# Nanobody mutations at the helical face of a DUF4440 protein

A leucine set in an alanine-rich helix marks the site studied here, on a DUF4440 domain-containing protein from Micrococcales. A second helix, several loops and an exposed strand edge surround it. The binder is a 126-residue nanobody.

Target: MTDATAAAIAGELALLDPALRADRDTASRLIDPEFVEVGQGGRLWDHAAILHEFGSASSMPHVMVSEMDARRLADHLVLVTYVSTIENRSVRRSSIWRDSDVGWRVMFHQGTRID

Starting nanobody: DVQLVESGGGLVQAGGSLRLSCAASGFTSSILGQYWGRQAPGKGREWVSGIIANNGFKAYASSVKGRFTISRDNAKNTLYLQMNNLKPEDTALYYCVKVTLRPGASPGRANFYYYWGQGTQVTVSS

Backbone model:
């Protein structure tokens, strides 16, 4: 069946694609207008700021994703958790994906450095 | 137009290894990513591992903790899953999936369109 957890995982992984991040129209369709991110250093980012940041990046380091999991919190909400690793530096990440009339979009993301 | 054919399954004892293959045809540059899923008897589908971008980003479910390795051979249009240290709970029908992003005038509630094959059976005996 279309599994809400499968859709949220697909969306999370798609936003790690450098080509997708650089395509403003495509990226904005996966990012909720009410999006908020708490960065791993504590800075807050909103929808406009994160799309601008995506558009200014020319490349992205190789990222390994591990411990990927997704849990349905409600009919229209999925929590995605995983660890991202770049050159032995790891960040534990969580995202909340929300279903809407135009599909699943990420509405919240937070990363926490793993020492 | 896209066709996916899985192979490499079989019966193996616990602790053993298998390598699954997924041959794709009709593959186009519009494919957003590729992954393996599995379905155990009487259970829902579980996402296992994916390759997300042309630069080879790899992702794994917590259930396969360092035991499985995904890879892709672009020249052969083939996705692989190396499965080591297999456990009875890995018994399932394994299928590969390709994912595309629906166009801007999306007709429904889902952002993604999925193509998948019929799967290849993996049975791990204790």
């Amino acid at each position: 069946m279309t599994d809400a957890t499968a859709a949220a995982i697909a969306g999370e992984l798609a936003l790690l694609d450098p080509a997708l991040r650089a395509d403003r129209d495509t990226a904005s369709r996966l990012i909720d207008p009410e999006f908020v991110e708490v960065g791993q250093g504590g800075r807050l980012w909103d929808h406009a700021a994160i799309l601008h940041e995506f558009g200014s990046a020319s490349s992205m380091p190789h990222v390994m994703v591990s411990e990927m999991d997704a849990r349905r919190l409600a009919d229209h909400l999925v929590l995605v958790t995983y660890v991202s690793t770049i050159e032995n530096r790891s960040v534990r990440r969580s995202s909340i994906w929300r279903d809407s009339d135009v599909g699943w979009r990420v509405m919240f993301h937070q990363g926490t450095r793993i020492d | 137009d896209v066709q996916l054919v899985e192979s490499g399954g079989g019966l193996v004892q616990a602790g053993g290894s298998l390598r699954l293959s997924c041959a794709a045809s009709g593959f186009t540059s519009s494919i957003l990513g590729q992954y393996w899923g599995r379905q155990a008897p009487g259970k829902g589908r579980e996402w296992v591992s994916g390759i997300i971008a042309n630069n080879g980003f790899k992702a794994y479910a917590s259930s396969v903790k360092g035991r499985f390795t995904i890879s892709r051979d672009n020249a052969k249009n083939t996705l692989y899953l190396q499965m080591n240290n297999l456990k009875p709970e890995d018994t399932a029908l394994y299928y590969c999936v390709k994912v595309t992003l629906r166009p801007g005038a999306s007709p429904g509630r889902a952002n993604f369109y999925y193509y998948w094959g019929q799967g290849t059976q993996v049975t791990v005996s204790s």

All structures and binding effects are estimates from a structure prediction model, and none has been measured. Numbering is sequential along each chain rather than by an antibody scheme. Every mutation is in the nanobody, and each variant is built on and compared with the template, the best design up to that point.

## F112L

Phe112 in CDR3 lies against Ala10, Gly11 and Leu30 of the target. With leucine here, binding is likely much looser than in the template. The model cannot place the variant reliably. The small alanine and glycine probably leave a flat surface that a ring covers better than a branched side chain.

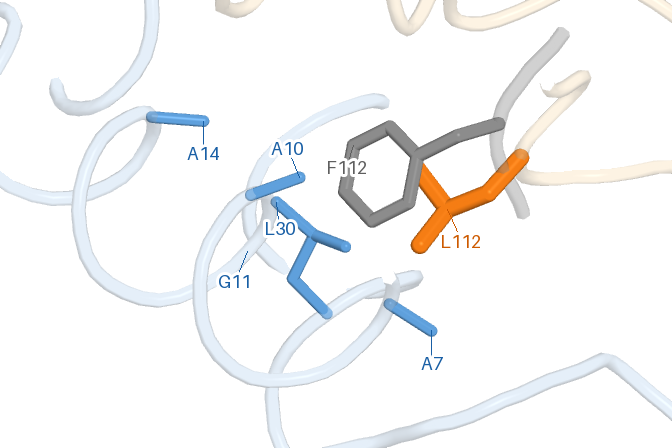
F112L near target Ala10, Gly11 and Leu30, with the old side chain in gray, the new one in orange and target residues in blue. Each close-up shows one of several predicted models, with close polar atoms joined by dashes; the text counts only contacts that most of the models share.

## L101V

Leu101 in CDR3 rests against target Thr26. The L101V variant is predicted to be a far weaker binder than the template. No dependable complex emerges. Valine is shorter and branches nearer the backbone, so it may fall short of Thr26 or distort the loop.

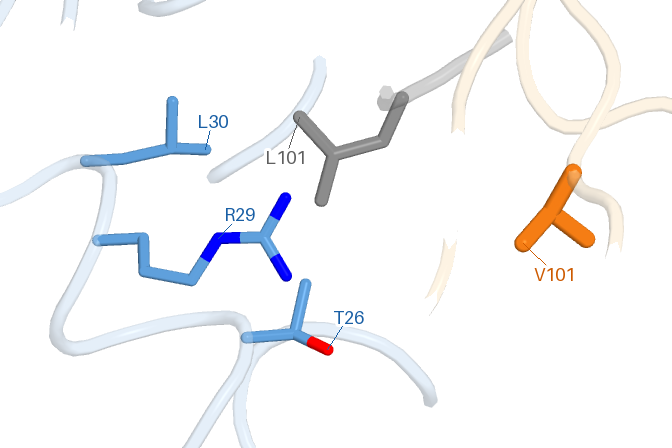
L101V, overlaid on the template's pose, near target Thr26, Arg29 and Leu30.

## L32F

Leu32 in CDR1 contacts target Ala14. The modelled effect of L32F is to weaken binding greatly. The variant's position on the target is uncertain, but a rigid ring may be too bulky for the space beside the helix.

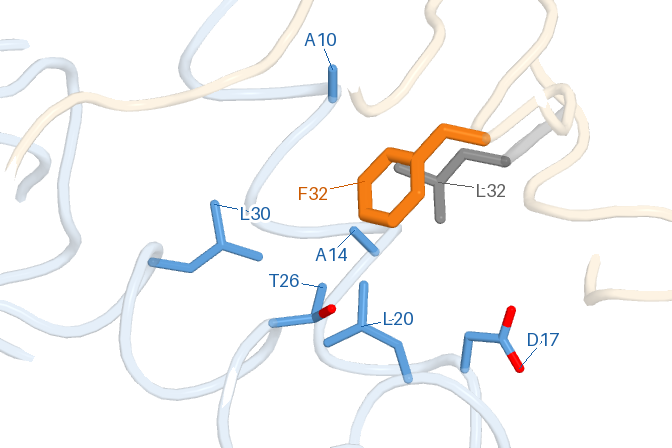
L32F near target Ala14, Leu20 and Thr26.

## N54S

Asn54 in CDR2 has no consistent contact with the target. N54S is expected to improve binding, and it enters the template.

Ser54 forms a hydrogen bond to target Asp17, plausibly because its short side chain puts a hydroxyl at a suitable distance from the carboxylate. CDR3 also adjusts, gaining contacts with target Val102 while losing others with target Arg29, Gly103 and Trp104, so the new bond may not be the whole explanation.

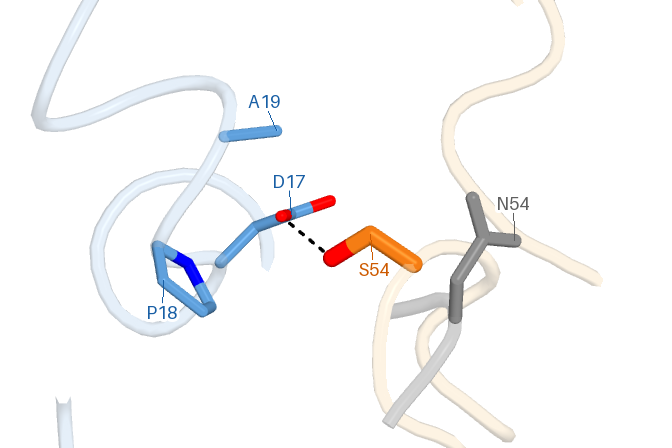
N54S near target Asp17, Pro18 and Ala19.

## I52E/S54Y

In CDR2, Ile52 touches target Leu13, Leu16 and Asp17, and Ser54 bonds to that same aspartate. The double variant is predicted to bind much more loosely than the template, and it has no reliable docked position. Glutamate would bring negative charge to an acidic and hydrophobic patch, while tyrosine is probably too long to reproduce the serine's bond. Either could be responsible.

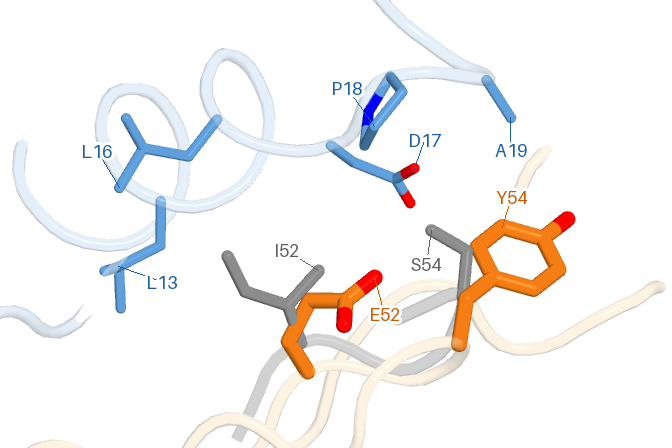
I52E/S54Y near target Leu13, Leu16, Asp17 and Pro18.

## N55I/F57M

Also in CDR2, Asn55 touches target Pro18, and Phe57 lies against target Met60, His62 and Val63. Set against the template, N55I/F57M is computed to be a weaker binder. Ile55 still meets Pro18, while Met57 keeps Val63 and trades Met60 and His62 for Leu16. The loss of a polar group at 55 or the flexibility of methionine could matter, but the two are not separated.

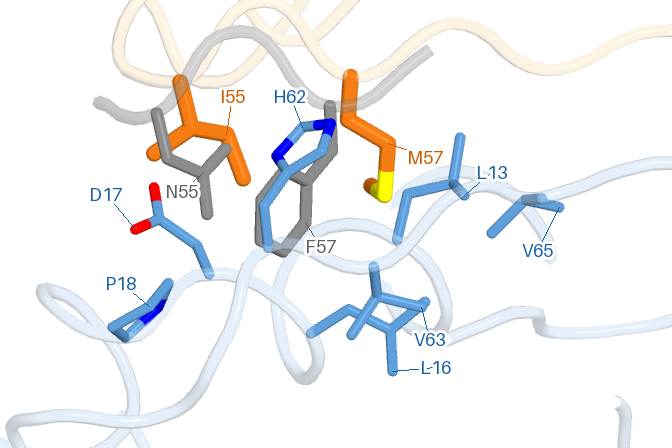
N55I/F57M near target Leu16, Pro18, His62 and Val63.

## Y114G

Tyr114 in CDR3 only grazes target Ala6, Ala7 and Ala10. Y114G is predicted to weaken binding sharply. Gly114 makes no lasting contact, and the nanobody's Phe57 loses target Met60. These small changes hardly explain so large an effect, and glycine may instead loosen the base of CDR3.

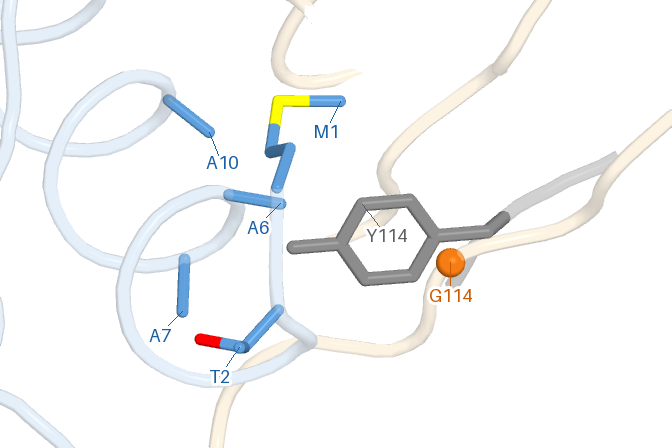
Y114G near target Ala6, Ala7 and Ala10.

## L32M/F57R

Leu32 contacts target Ala14, and Phe57 contacts target Met60, His62 and Val63. In the model, replacing them with methionine and arginine severely compromises binding. No trustworthy complex is available to show why. Both new side chains are flexible, and arginine adds charge at a largely nonpolar contact, but neither can be singled out.

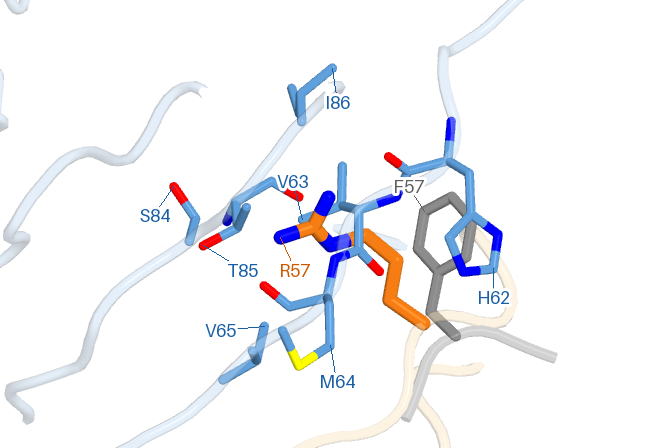
F57R in the L32M/F57R variant, overlaid on the template's pose, near target His62, Val63 and Val65.

## F57I/G104A

Phe57 again starts against target Met60, His62 and Val63, while Gly104 in CDR3 brushes target Arg29. The F57I/G104A variant is predicted to bind more tightly than the template, and both mutations are carried forward.

Ile57 retains only Val63, and Ala104 remains marginal to Arg29. The nanobody's Arg102 regains a backbone hydrogen bond with target Arg29, although their positive charges come close, and its Arg109 pairs with the backbone of target Gly103. Contacts with target Met1 and Val102 lapse. A compact fit at 57 or a stiffer CDR3 could account for the gain.

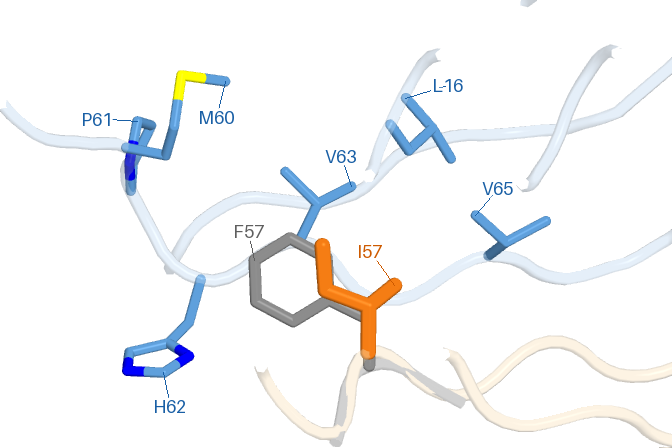
F57I in the F57I/G104A variant, near target Met60, His62 and Val63.

## F112V

Phe112 now covers target Ala10, Gly11, Ala14 and Leu30. The F112V variant is expected to be a far weaker binder than the template. Val112 holds no stable contact, the nanobody shifts, and CDR3 loses interactions with target Leu30 and Gly103. Together with F112L, this suggests that the broad ring anchors the loop in a way smaller aliphatic groups cannot.

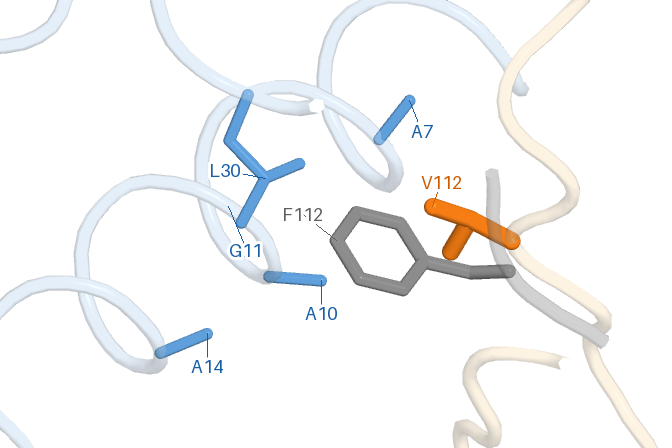
F112V near target Ala10, Gly11, Ala14 and Leu30.

## I52E/V99A

Ile52 sits against target Leu13, Leu16 and Asp17, and Val99 in CDR3 lightly touches target Ala10. The computed effect of I52E/V99A is weaker binding. Glu52 keeps Leu13 but loses Leu16 and places its charge near Asp17. Ala99 stays marginal, and the nanobody's Phe112 loses target Ala14. Repulsion by Asp17 fits both variants containing I52E, although neither isolates it.

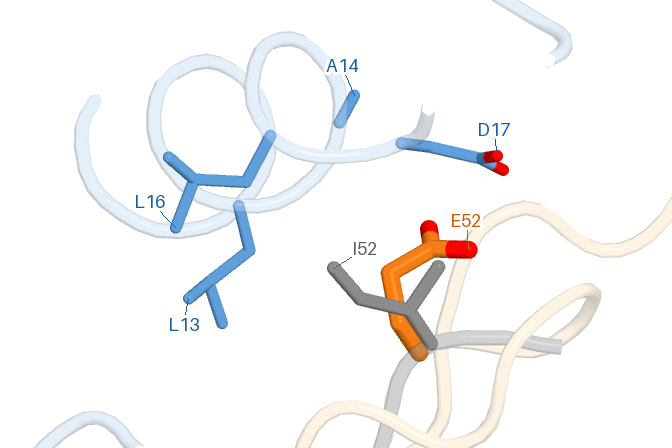
I52E in the I52E/V99A variant, near target Leu13, Leu16 and Asp17.

## P103M

Pro103 in CDR3 makes only glancing contact with target Arg29. P103M is predicted to leave binding essentially unchanged, so the template stands. Met103 reaches target Thr26 and Arg29, but the nanobody's Leu101 gives up Thr26. Backbone bonding to Arg29 passes from the nanobody's Arg102 to its Ala104 and Gly108. The loop appears to exchange contacts for others of similar value.

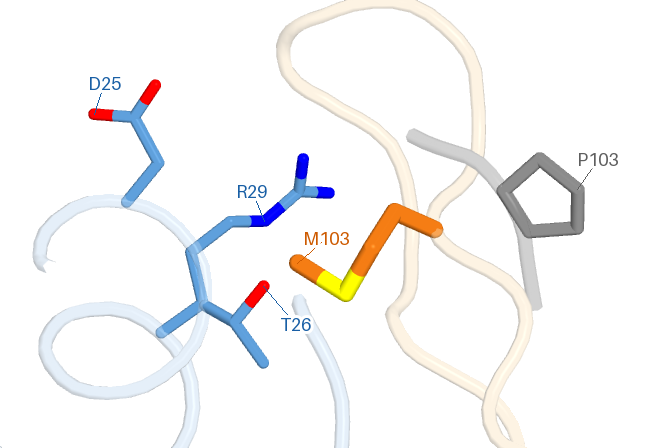
P103M near target Asp25, Thr26 and Arg29.

## I57Y

Ile57 contacts target Val63. With tyrosine here, binding is modelled as looser than in the template. Tyr57 spreads across target Met60, Pro61, His62 and Val63 and hydrogen-bonds to the Pro61 backbone, while the nanobody's Arg109 loses its bond to target Gly103. The wider footprint may carry a cost elsewhere in the interface, but the local contacts do not explain the decline.

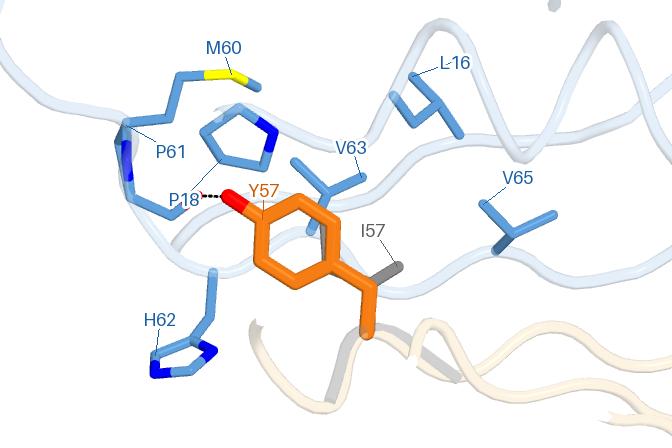
I57Y near target Met60, Pro61, His62 and Val63.

## G33Q

Gly33 in CDR1 has no side chain and no persistent target contact. The G33Q variant is predicted to be a much stronger binder, and it becomes the template.

Gln33 lies against target Ala10 and Leu13 and donates a hydrogen bond to the Ala10 backbone. The framework residue Arg45 also recovers target Met1. Glutamine probably fills a vacant space, with its methylenes against the nonpolar helix face and its neutral amide reaching a carbonyl.

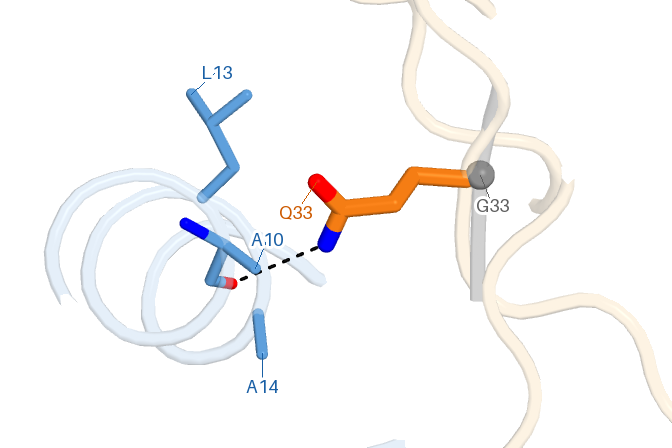
G33Q near target Ala10, Leu13 and Ala14.

## Q33D

Gln33 touches target Ala10 and Leu13 and bonds to the Ala10 backbone. The expected effect of Q33D is to weaken binding. Asp33 only skims both residues, and the hydrogen bond disappears. Aspartate is shorter and its carboxylate cannot donate to a carbonyl, which supports a need for both reach and a donor.

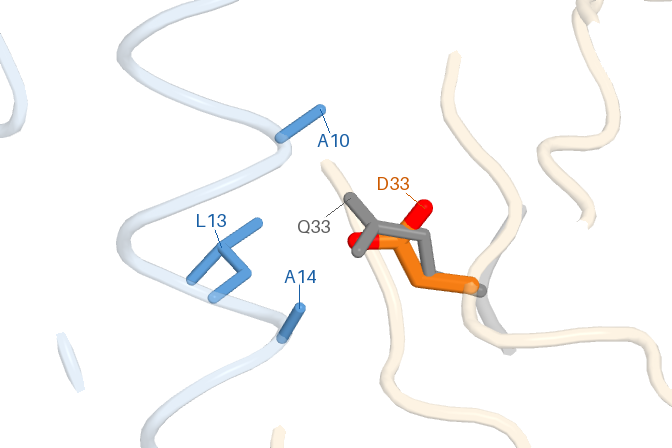
Q33D near target Ala10, Leu13 and Ala14.

## I52F/K58T

Ile52 contacts target Leu13, Leu16 and Asp17, and Lys58 in CDR2 pairs backbone to backbone with target Val65. I52F/K58T is predicted to compromise binding severely. Both new residues keep these contacts, but the nanobody's Gln33 loses target Leu13 and its Arg45 loses target Met1. The larger ring may crowd Gln33 away from the helix, though a contribution from K58T cannot be excluded.

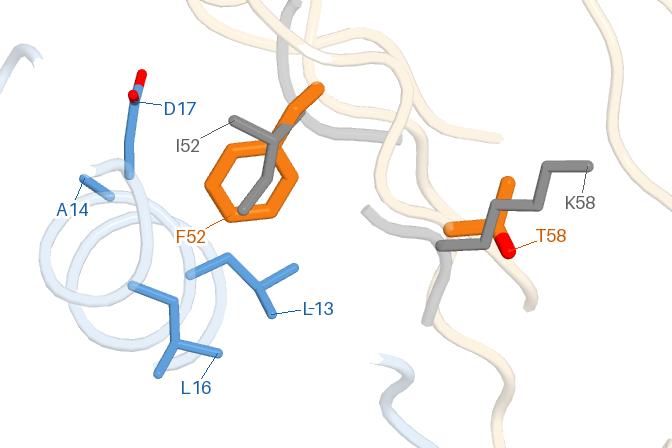
I52F/K58T with target Leu13, Ala14, Leu16 and Asp17.

## I52V/Y114L

Ile52 has the same partners, and Tyr114 now touches target Thr2. Modelled binding of I52V/Y114L is on par with the template, which is retained. Val52 keeps target Leu13 and Asp17 but not Leu16, and Leu114 has no regular contact. The nanobody's Arg45 also loses target Met1. Unless the mutations offset each other, a smaller aliphatic group suffices at 52, and a side chain at 114 may serve mainly to support the loop.

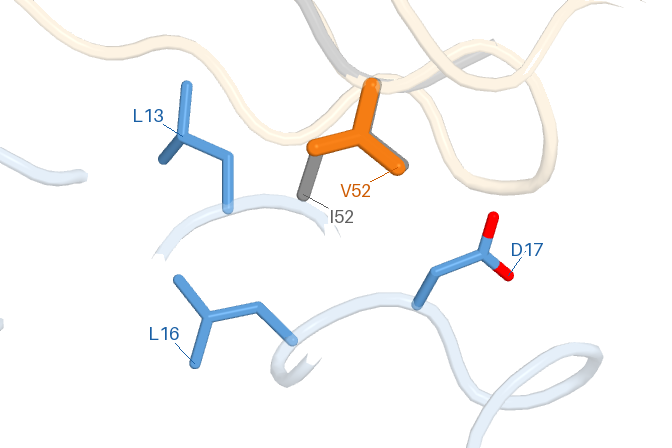
I52V in the I52V/Y114L variant, near target Leu13, Leu16 and Asp17.

## Y35D

Tyr35 in CDR1 rests against target Met1. The Y35D variant is computed to be an equivalent binder and is not adopted. Asp35 makes no sustained contact, while CDR3 gains target Ala10 and Val102 and loses its bond to target Gly103. The contact with the possibly mobile N-terminus seems to be worth little.

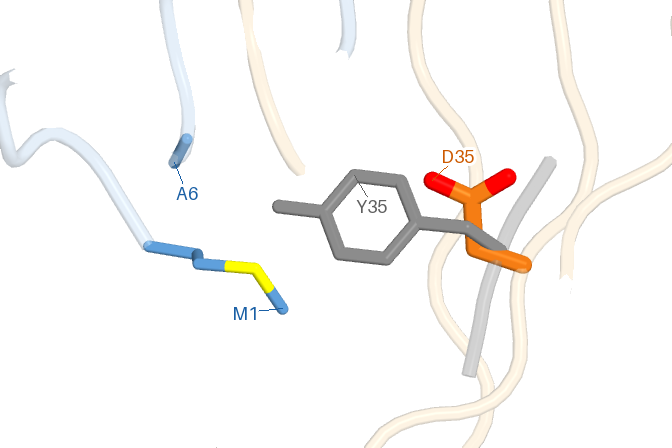
Y35D near target Met1 and Ala6.

## Final design

The best design carries G33Q/N54S/F57I/G104A. It is predicted to bind far more strongly than the starting nanobody, and its interface is modelled with confidence.

Final nanobody: DVQLVESGGGLVQAGGSLRLSCAASGFTSSILQQYWGRQAPGKGREWVSGIIASNGIKAYASSVKGRFTISRDNAKNTLYLQMNNLKPEDTALYYCVKVTLRPAASPGRANFYYYWGQGTQVTVSS

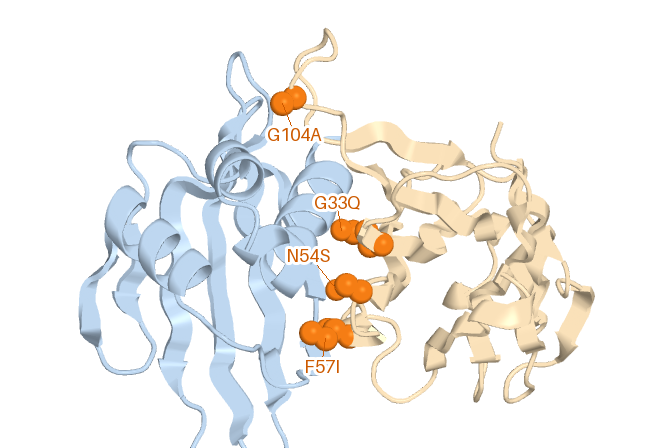
The final complex, with the target in pale blue, the nanobody in pale orange and the side chains that differ from the start as orange spheres.

## What the target wants from a binder

The predictions favor close coverage of the target helix from Ala10 to Ala14. On the nanobody, this means an aromatic ring at 112 and a long, neutral hydrogen-bond donor at 33. Leucine is preferred at 32 and 101, which in the final design meet target Leu20 and Thr26.

In CDR2, the models favor a modest aliphatic side chain at 52 against target Leu13, serine at 54 for target Asp17, and isoleucine over tyrosine at 57 beside target Val63. Around these, nanobody residues 58, 60 and 62 make backbone bonds along target Val65 to Met68, and the framework's Trp47 covers target Ile9 and Met68. The value of these supporting contacts is not separately tested.

The predictions argue against smaller aliphatic residues at 112, valine at 101, a ring at 32, aspartate at 33 and glycine at 114. Glutamate or phenylalanine at 52 also looks unfavorable, though only paired mutations support this. Positions 35 and 103 tolerate the changes tried, and extra contacts alone do not ensure stronger predicted binding.